# Redesigning a minibinder for ribosomal protein eS17

The target is small ribosomal subunit protein eS17 from a Candidatus Bathyarchaeota archaeon.

Target sequence: MGKVRTELVKRISLELMERYPEAFTDDFEENKRFLIELNLDISKRLRNRVAGYITRAVKRRKALEGEVEE

Starting binder sequence: MEMSLRELAEELRKIVSKKEVSKENVKEAIKYTKELIKVAKEEGKIDLAILGKARKVMGESALRKGQLTEKVLKKQMRNFRKLLKKLEEVLQ

Predicted complex (target, then binder):
């Protein structure tokens, strides 16, 4: 079901962000390429969904912090 | 010939200490970071290797996008300086 897989994507994403707090950015392609470099044992489709979730989470965090352009 | 972590720290320090920032400095930092990733993995320094992968990807992304303003280049040098700091902690 889509809702169940969404919760899985969220769990994986939050664990990675906790494990590697400085490794992710607000750029989807950068995050996707880094996840590829980690060689995780997950499907390409799931990895891409995780990359999307992480990208959005980073953007939200930066917006809350009042971040200026880097 | 394979460089040691100490030799890699010396080369990265030279790059990130320059006052000028350039596309060539980013390319050179990526070159040494690739070797750093390899050597760090071989020596079991997994967190260092993972940080190296992240900084390499960020640098490669900047080069690919091609908008290499001074601000973007300084951000990349700051990223590599953080990698160097981690490497120096490992060497202590």
């Amino acid at each position: 079901m889509g809702k169940v897989r969404t919760e899985l994507v969220k769990r994986i994403s939050l664990e990675l962000m906790e494990r590697y707090p400085e490794a992710f950015t607000d750029d989807f392609e950068e995050n996707k390429r880094f996840l590829i470099e980690l060689n995780l044992d997950i499907s390409k489709r799931l990895r891409n969904r995780v990359a999307g979730y992480i990208t959005r989470a980073v953007k939200r965090r930066k917006a809350l912090e009042g971040e200026v352009e880097e | 010939m394979e460089m040691s972590l100490r030799e890699l720290a010396e080369e990265l320090r030279k790059i990130v200490s320059k006052k000028e920032v350039s596309k060539e400095n980013v390319k050179e930092a990526i070159k040494y970071t690739k070797e750093l990733i390899k050597v760090a993995k071989e020596e079991g320094k997994i967190d260092l290797a993972i940080l190296g992968k992240a900084r390499k990807v960020m640098g490669e992304s900047a080069l690919r996008k091609g908008q290499l303003t001074e601000k973007v280049l300084k951000k990349q040098m700051r990223n590599f300086r953080k990698l160097l700091k981690k490497l120096e902690e490992v060497l202590q």

All structures and effects on binding described here are computed estimates, and none has been tested by experiment.

## Trial 1: V57->I

Grafting V57->I onto the starting binder greatly loosens its predicted grip. V57, on binder helix 3, rests against target E30 and R33. Isoleucine adds only a methylene group, yet the variant has no reliable modeled pose, which may mean that space is tight in this setting.

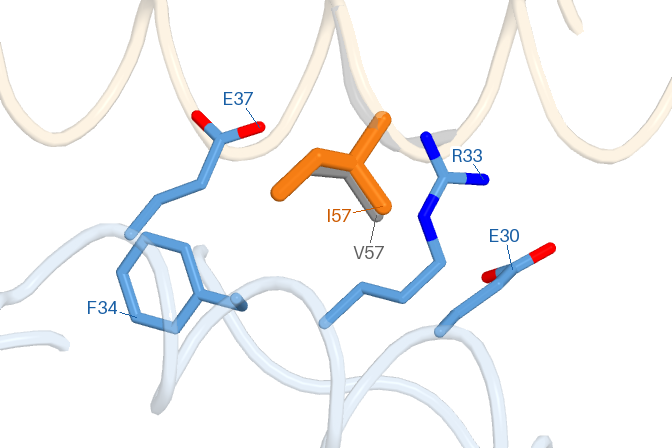
V57->I beside target E30, R33, F34 and E37, with the old side chain gray, the new one orange and target residues blue. Throughout, dashed lines are the polar contacts of just the one model drawn; the text counts only contacts that most of the models share.

## Trial 2: D47->K

Against the best design so far, still the starting binder, the D47->K variant loses heavily on predicted affinity. D47 lies on helix 3 and makes no lasting contact with the target. Reversing its charge leaves the binder's placement uncertain, a result the contacts do not explain.

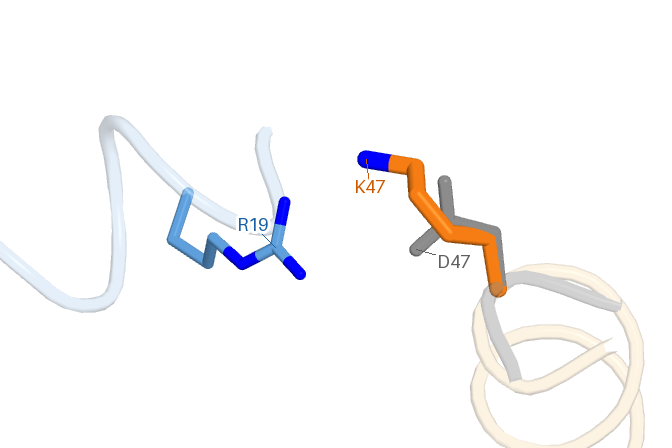
D47->K laid onto the earlier pose, with target R19.

## Trial 3: K65->Y

With K65->Y, the binder is expected to bind far less tightly. K65, on helix 3, forms salt bridges with target D27 and E30. Neutral tyrosine cannot balance these carboxylates, a likely reason that no convincing complex emerges.

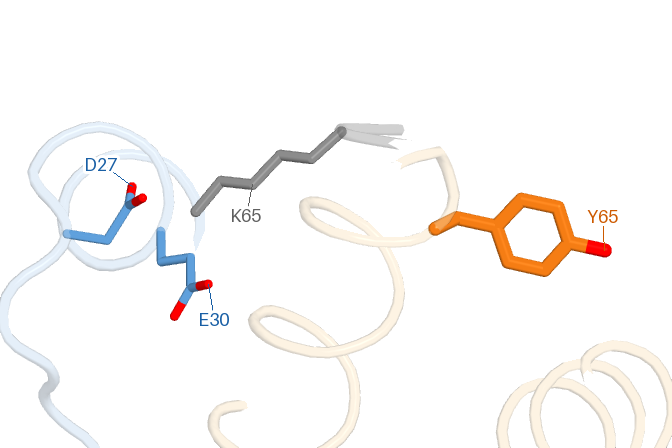
K65->Y laid onto the earlier pose, with target D27 and E30.

## Trial 4: V57->H

Introducing V57->H sharply weakens the binder's modeled grip. A polar ring replaces the compact valine against target E30 and R33, and the pose becomes unreliable. As with isoleucine, the extra bulk may be hard to accommodate among the present neighbors.

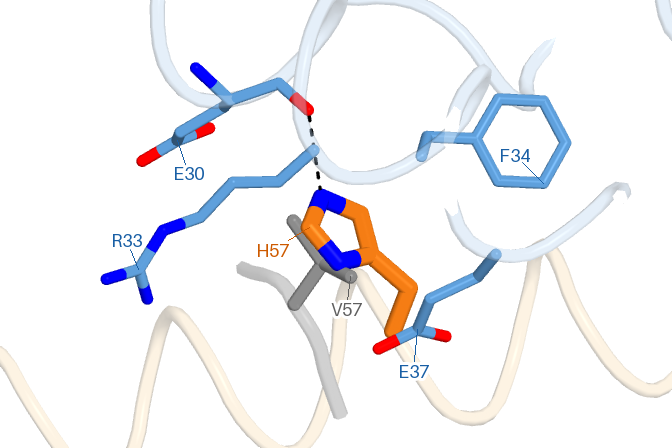
V57->H beside target E30, R33, F34 and E37.

## Trial 5: K65->Q

Against the best design so far, the K65->Q variant falls far behind on predicted affinity. Glutamine is flexible and polar but cannot form lysine's salt bridges to target D27 and E30, and no dependable pose results. Such different neutral replacements as tyrosine and glutamine fare alike, suggesting that the charge matters.

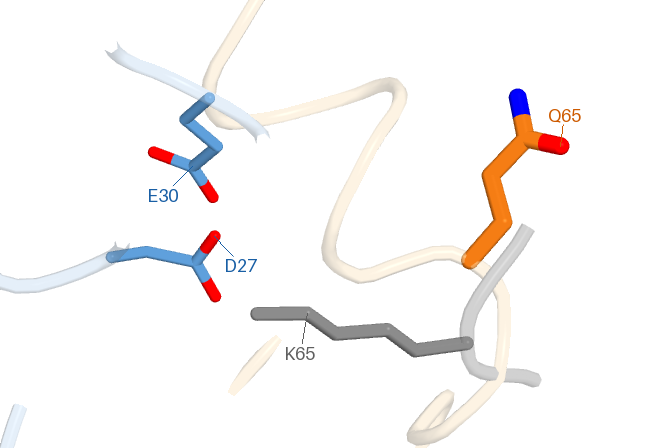
K65->Q superimposed on the earlier pose, with target D27 and E30.

## Trial 6: S61->D

With S61->D, binding is expected to be much weaker. S61, on helix 3, lies against target E30 and hydrogen bonds to it. Aspartate would put a negative charge beside that glutamate, and repulsion plausibly explains why the variant cannot be placed with confidence.

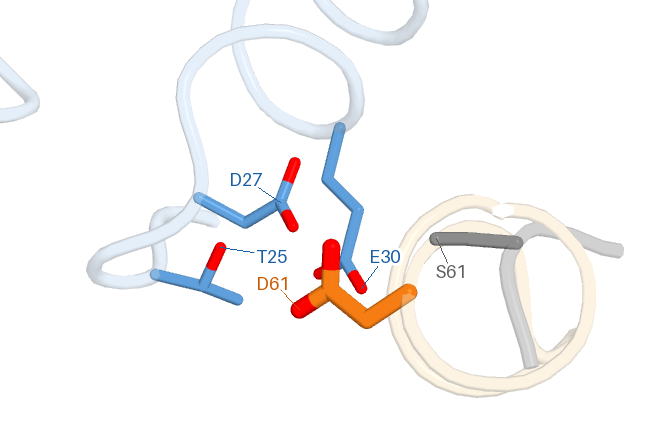
S61->D laid onto the earlier pose, with target T25, D27 and E30.

## Trial 7: I50->H

Grafting I50->H onto the best design so far greatly loosens its predicted grip. I50, on helix 3, covers a hydrophobic patch formed by target Y20, F34 and L38. The variant's binding mode is unresolved, perhaps because burying histidine's polar nitrogens there is costly.

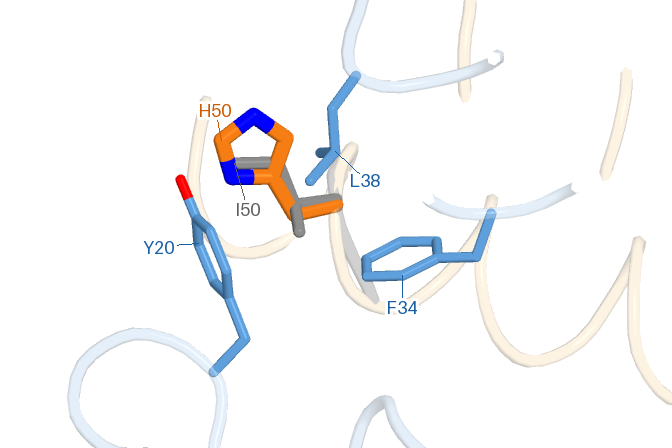
I50->H superimposed on the earlier pose, with target Y20, F34 and L38.

## Trial 8: K53->H

Against the best design so far, the K53->H variant roughly ties on predicted affinity. K53, on helix 3, lies along target F34 and E37 and hydrogen bonds to the E37 backbone. Histidine keeps the packing and also hydrogen bonds to E37, apparently a fair exchange, although binder E60 now sits near that like-charged residue. The substitution is not kept.

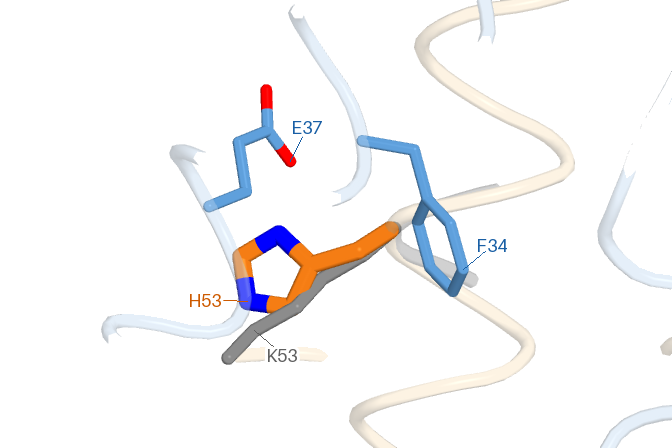
K53->H beside target F34 and E37.

## Trial 9: R64->T

With R64->T, the binder is expected to hold the target far less tightly. R64, on helix 3, leans against target R33 despite their shared positive charge. Threonine removes the possible repulsion, yet the pose becomes uncertain. The long side chain's packing may be worth more than its charge costs, or the branched threonine may suit the helix poorly.

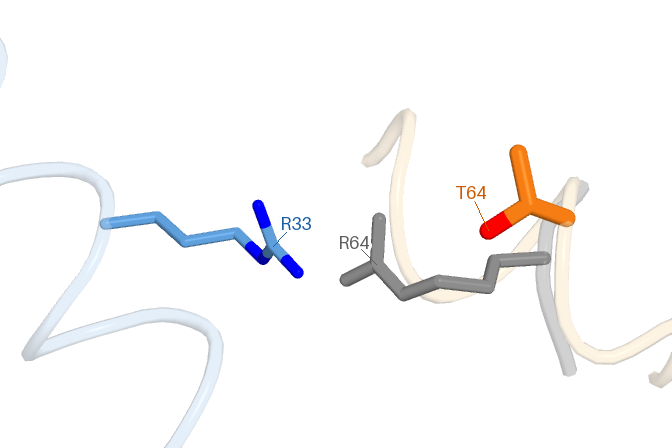
R64->T laid onto the earlier pose, with target R33.

## Trial 10: M58->R

Grafting M58->R onto the best design so far improves its predicted grip. M58, on helix 3, touches A23 and T25 in a target loop. Arginine keeps the T25 contact and hydrogen bonds to the backbone of target E22 and A23. Loops often leave carbonyl oxygens exposed, and supplying them with a donor probably accounts for the gain. R58 is carried forward.

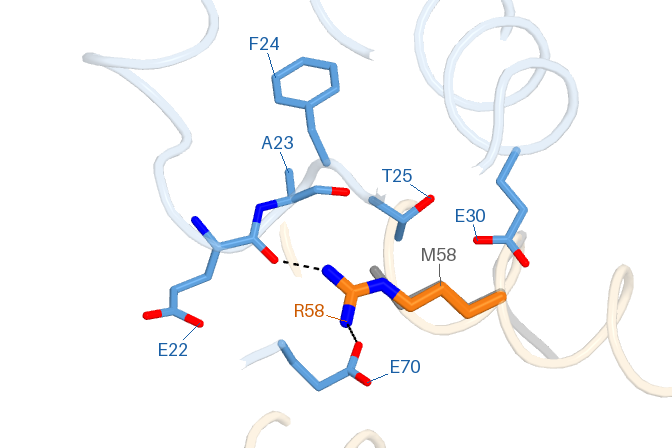
M58->R with target E22, A23, F24, T25, E30 and E70.

## Trial 11: K53->S

Against the best design so far, now carrying R58, the K53->S variant loses on predicted affinity. Serine still touches target F34 but gives up lysine's packing and hydrogen bond with target E37. Binder V57 now reaches E37, but binder E60 also brings its negative charge close. The lost contacts and added repulsion seem to dominate, and K53 stays.

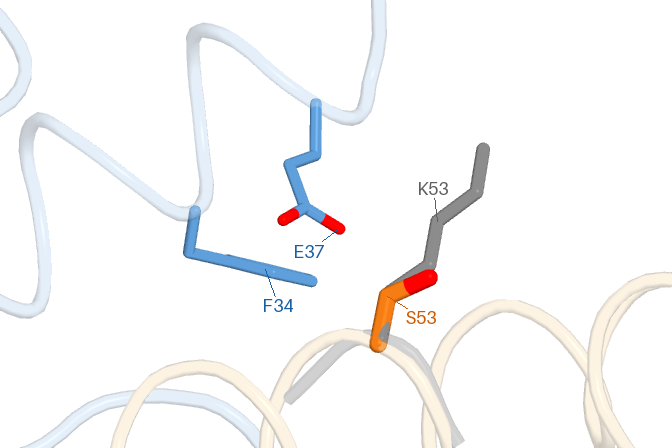
K53->S beside target F34 and E37.

## Trial 12: A54->R, K56->A and R64->K

With A54->R, K56->A and R64->K, all on helix 3, the binder is expected to bind far less tightly. Beforehand, A54 nestles against target A23 and F34, K56 forms a salt bridge with target E37, and R64 lies against target R33. Afterward there is no trustworthy pose. Crowding at position 54 and loss of the salt bridge are plausible causes, but no substitution is isolated.

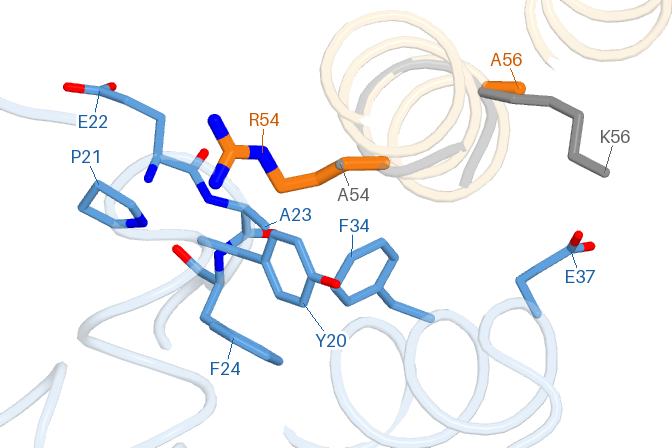
A54->R and K56->A laid onto the earlier pose, with target residues including A23, F34 and E37.

## Trial 13: K82->Y

Adding K82->Y to the best design so far strengthens its modeled grip. K82 sits on helix 4, outside the main binding helix, and only grazes target E22. Tyrosine packs against that glutamate, so a broad ring appears more useful here than a loosely placed opposite charge. Y82 is carried forward with R58.

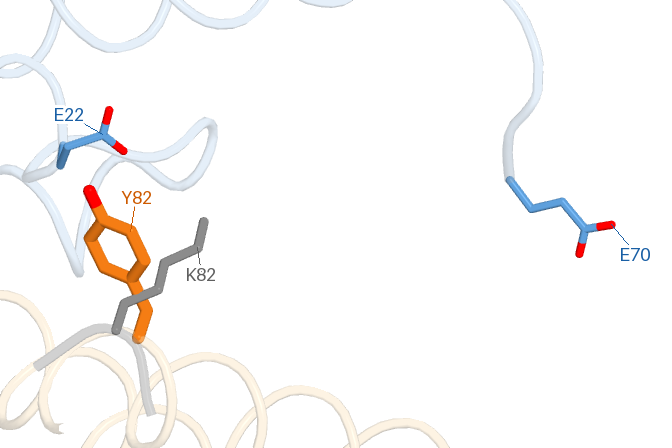
K82->Y with target E22 and E70.

## Trial 14: K53->Y, R55->Y and K56->F

Against the best design so far, the variant with K53->Y, R55->Y and K56->F loses heavily on predicted affinity. These helix 3 residues all make polar contacts: K53 and K56 with target E37, and R55 with the backbone of target E22. With aromatic rings in their place, no reliable complex is found. Lost positive charge, added bulk or both could be responsible.

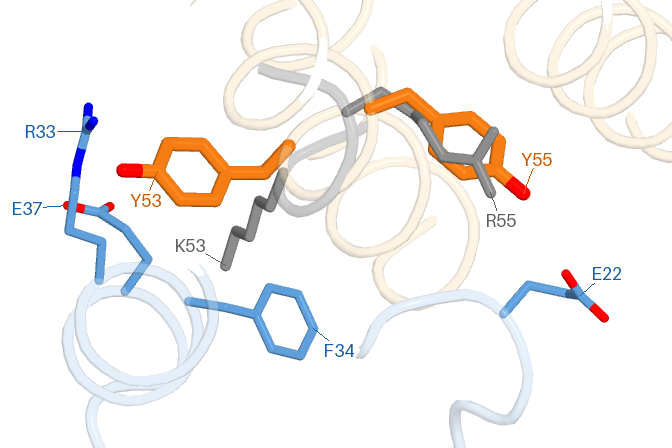
K53->Y and R55->Y with target E22, R33, F34 and E37.

## Trial 15: I50->A, K53->S and V57->I

With I50->A, K53->S and V57->I, the binder is expected to bind more tightly. A50 retains contact with target Y20 and F34 but not L38. S53 touches F34 and hydrogen bonds to target E37. I57 keeps valine's contacts with target E30 and R33 and extends to F34 and E37, while binder R64 stops packing against R33.

V57->I and K53->S each lower predicted affinity when made alone in earlier designs. Perhaps the smaller residues at 50 and 53 let the helix settle so that isoleucine fits. The credit belongs to the combination, and all three are carried forward.

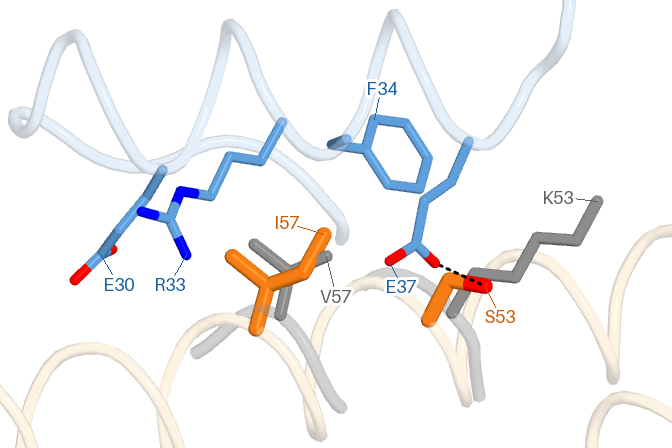
V57->I and K53->S with target E30, R33, F34 and E37.

## Trial 16: Y82->L

Grafting Y82->L onto the best design so far loosens its predicted grip. In this design Y82 both lies against target E22 and hydrogen bonds to it. Leucine, shorter and without a hydroxyl, makes no persistent contact. Binder R55 gains a salt bridge to E22, apparently too little compensation, and Y82 stays.

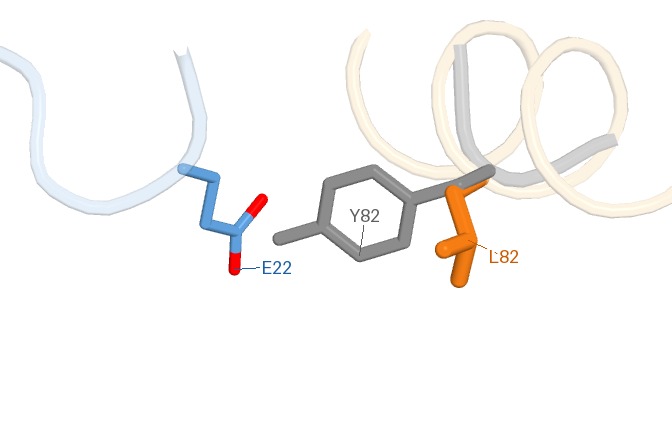
Y82->L with target E22.

## Trial 17: A50->I, S53->A and I57->V

Against the best design so far, the variant with A50->I, S53->A and I57->V loses by a wide margin on predicted affinity. I50 regains target L38, but V57 no longer reaches target F34 or E37, and A53 touches both without serine's hydrogen bond to E37. The contacts around F34 and E37 seem to outweigh L38, although the individual effects cannot be separated. None of the substitutions is kept.

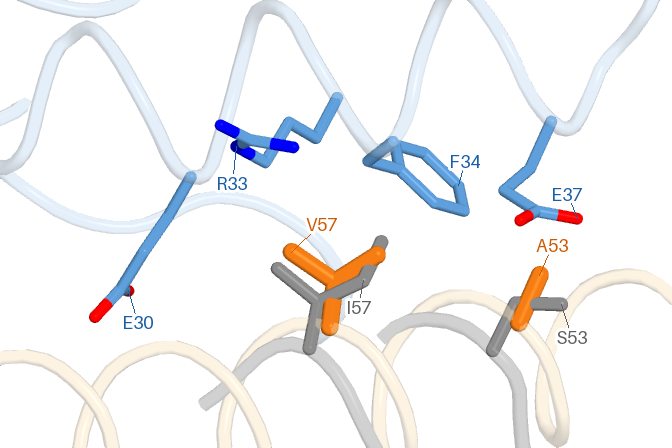
I57->V and S53->A with target E30, R33, F34 and E37.

## Trial 18: R58->K

With R58->K, the binder is expected to bind less tightly. Lysine preserves the charge and the packing against target T25 but loses the hydrogen bond to the backbone of target E22. Since methionine also lacks that bond, arginine's advantage probably lies in its guanidinium group more than in charge alone. R58 stays.

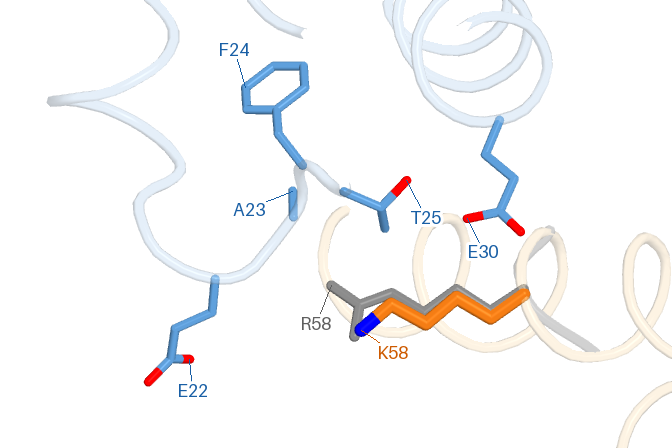
R58->K with target E22, A23, F24, T25 and E30.

## The final design

The best design overall comes from trial 15. It carries I50->A, K53->S, V57->I, M58->R and K82->Y, has a confidently modeled interface, and is predicted to bind far better than the starting binder.

Final binder sequence: MEMSLRELAEELRKIVSKKEVSKENVKEAIKYTKELIKVAKEEGKIDLAALGSARKIRGESALRKGQLTEKVLKKQMRNFRYLLKKLEEVLQ

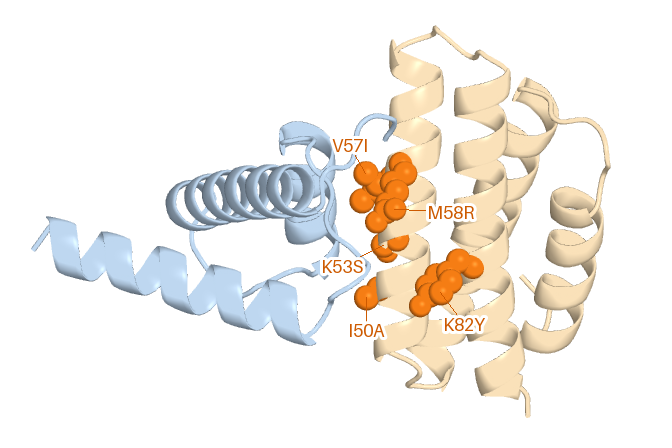
The final complex, with the target pale blue, the binder pale orange and side chains that differ from the start as orange spheres.

## What this target wants from a binder

The predictions favor a close fit of binder helix 3 around target F34, with small side chains at 50, 53 and 54 and an isoleucine at 57 that spans target E30, R33, F34 and E37. A50, S53 and I57 are favored as a set, so single substitutions here can be a poor guide to combinations.

Around this core, the models favor donors and positive charges facing the target's acidic residues. Binder S53 and K56 engage E37, S61 engages E30, and K65 pairs with D27. At target E22, binder R55 and R58 hydrogen bond to the backbone, while Y82 adds packing and a hydrogen bond from helix 4.

The predictions argue against neutral residues at binder position 65, aspartate at 61, histidine at 50 or 57, lysine at 58, leucine at 82, and aromatic rings at 53, 55 and 56 together. They also favor keeping D47 and R64, although the final contacts do not show why.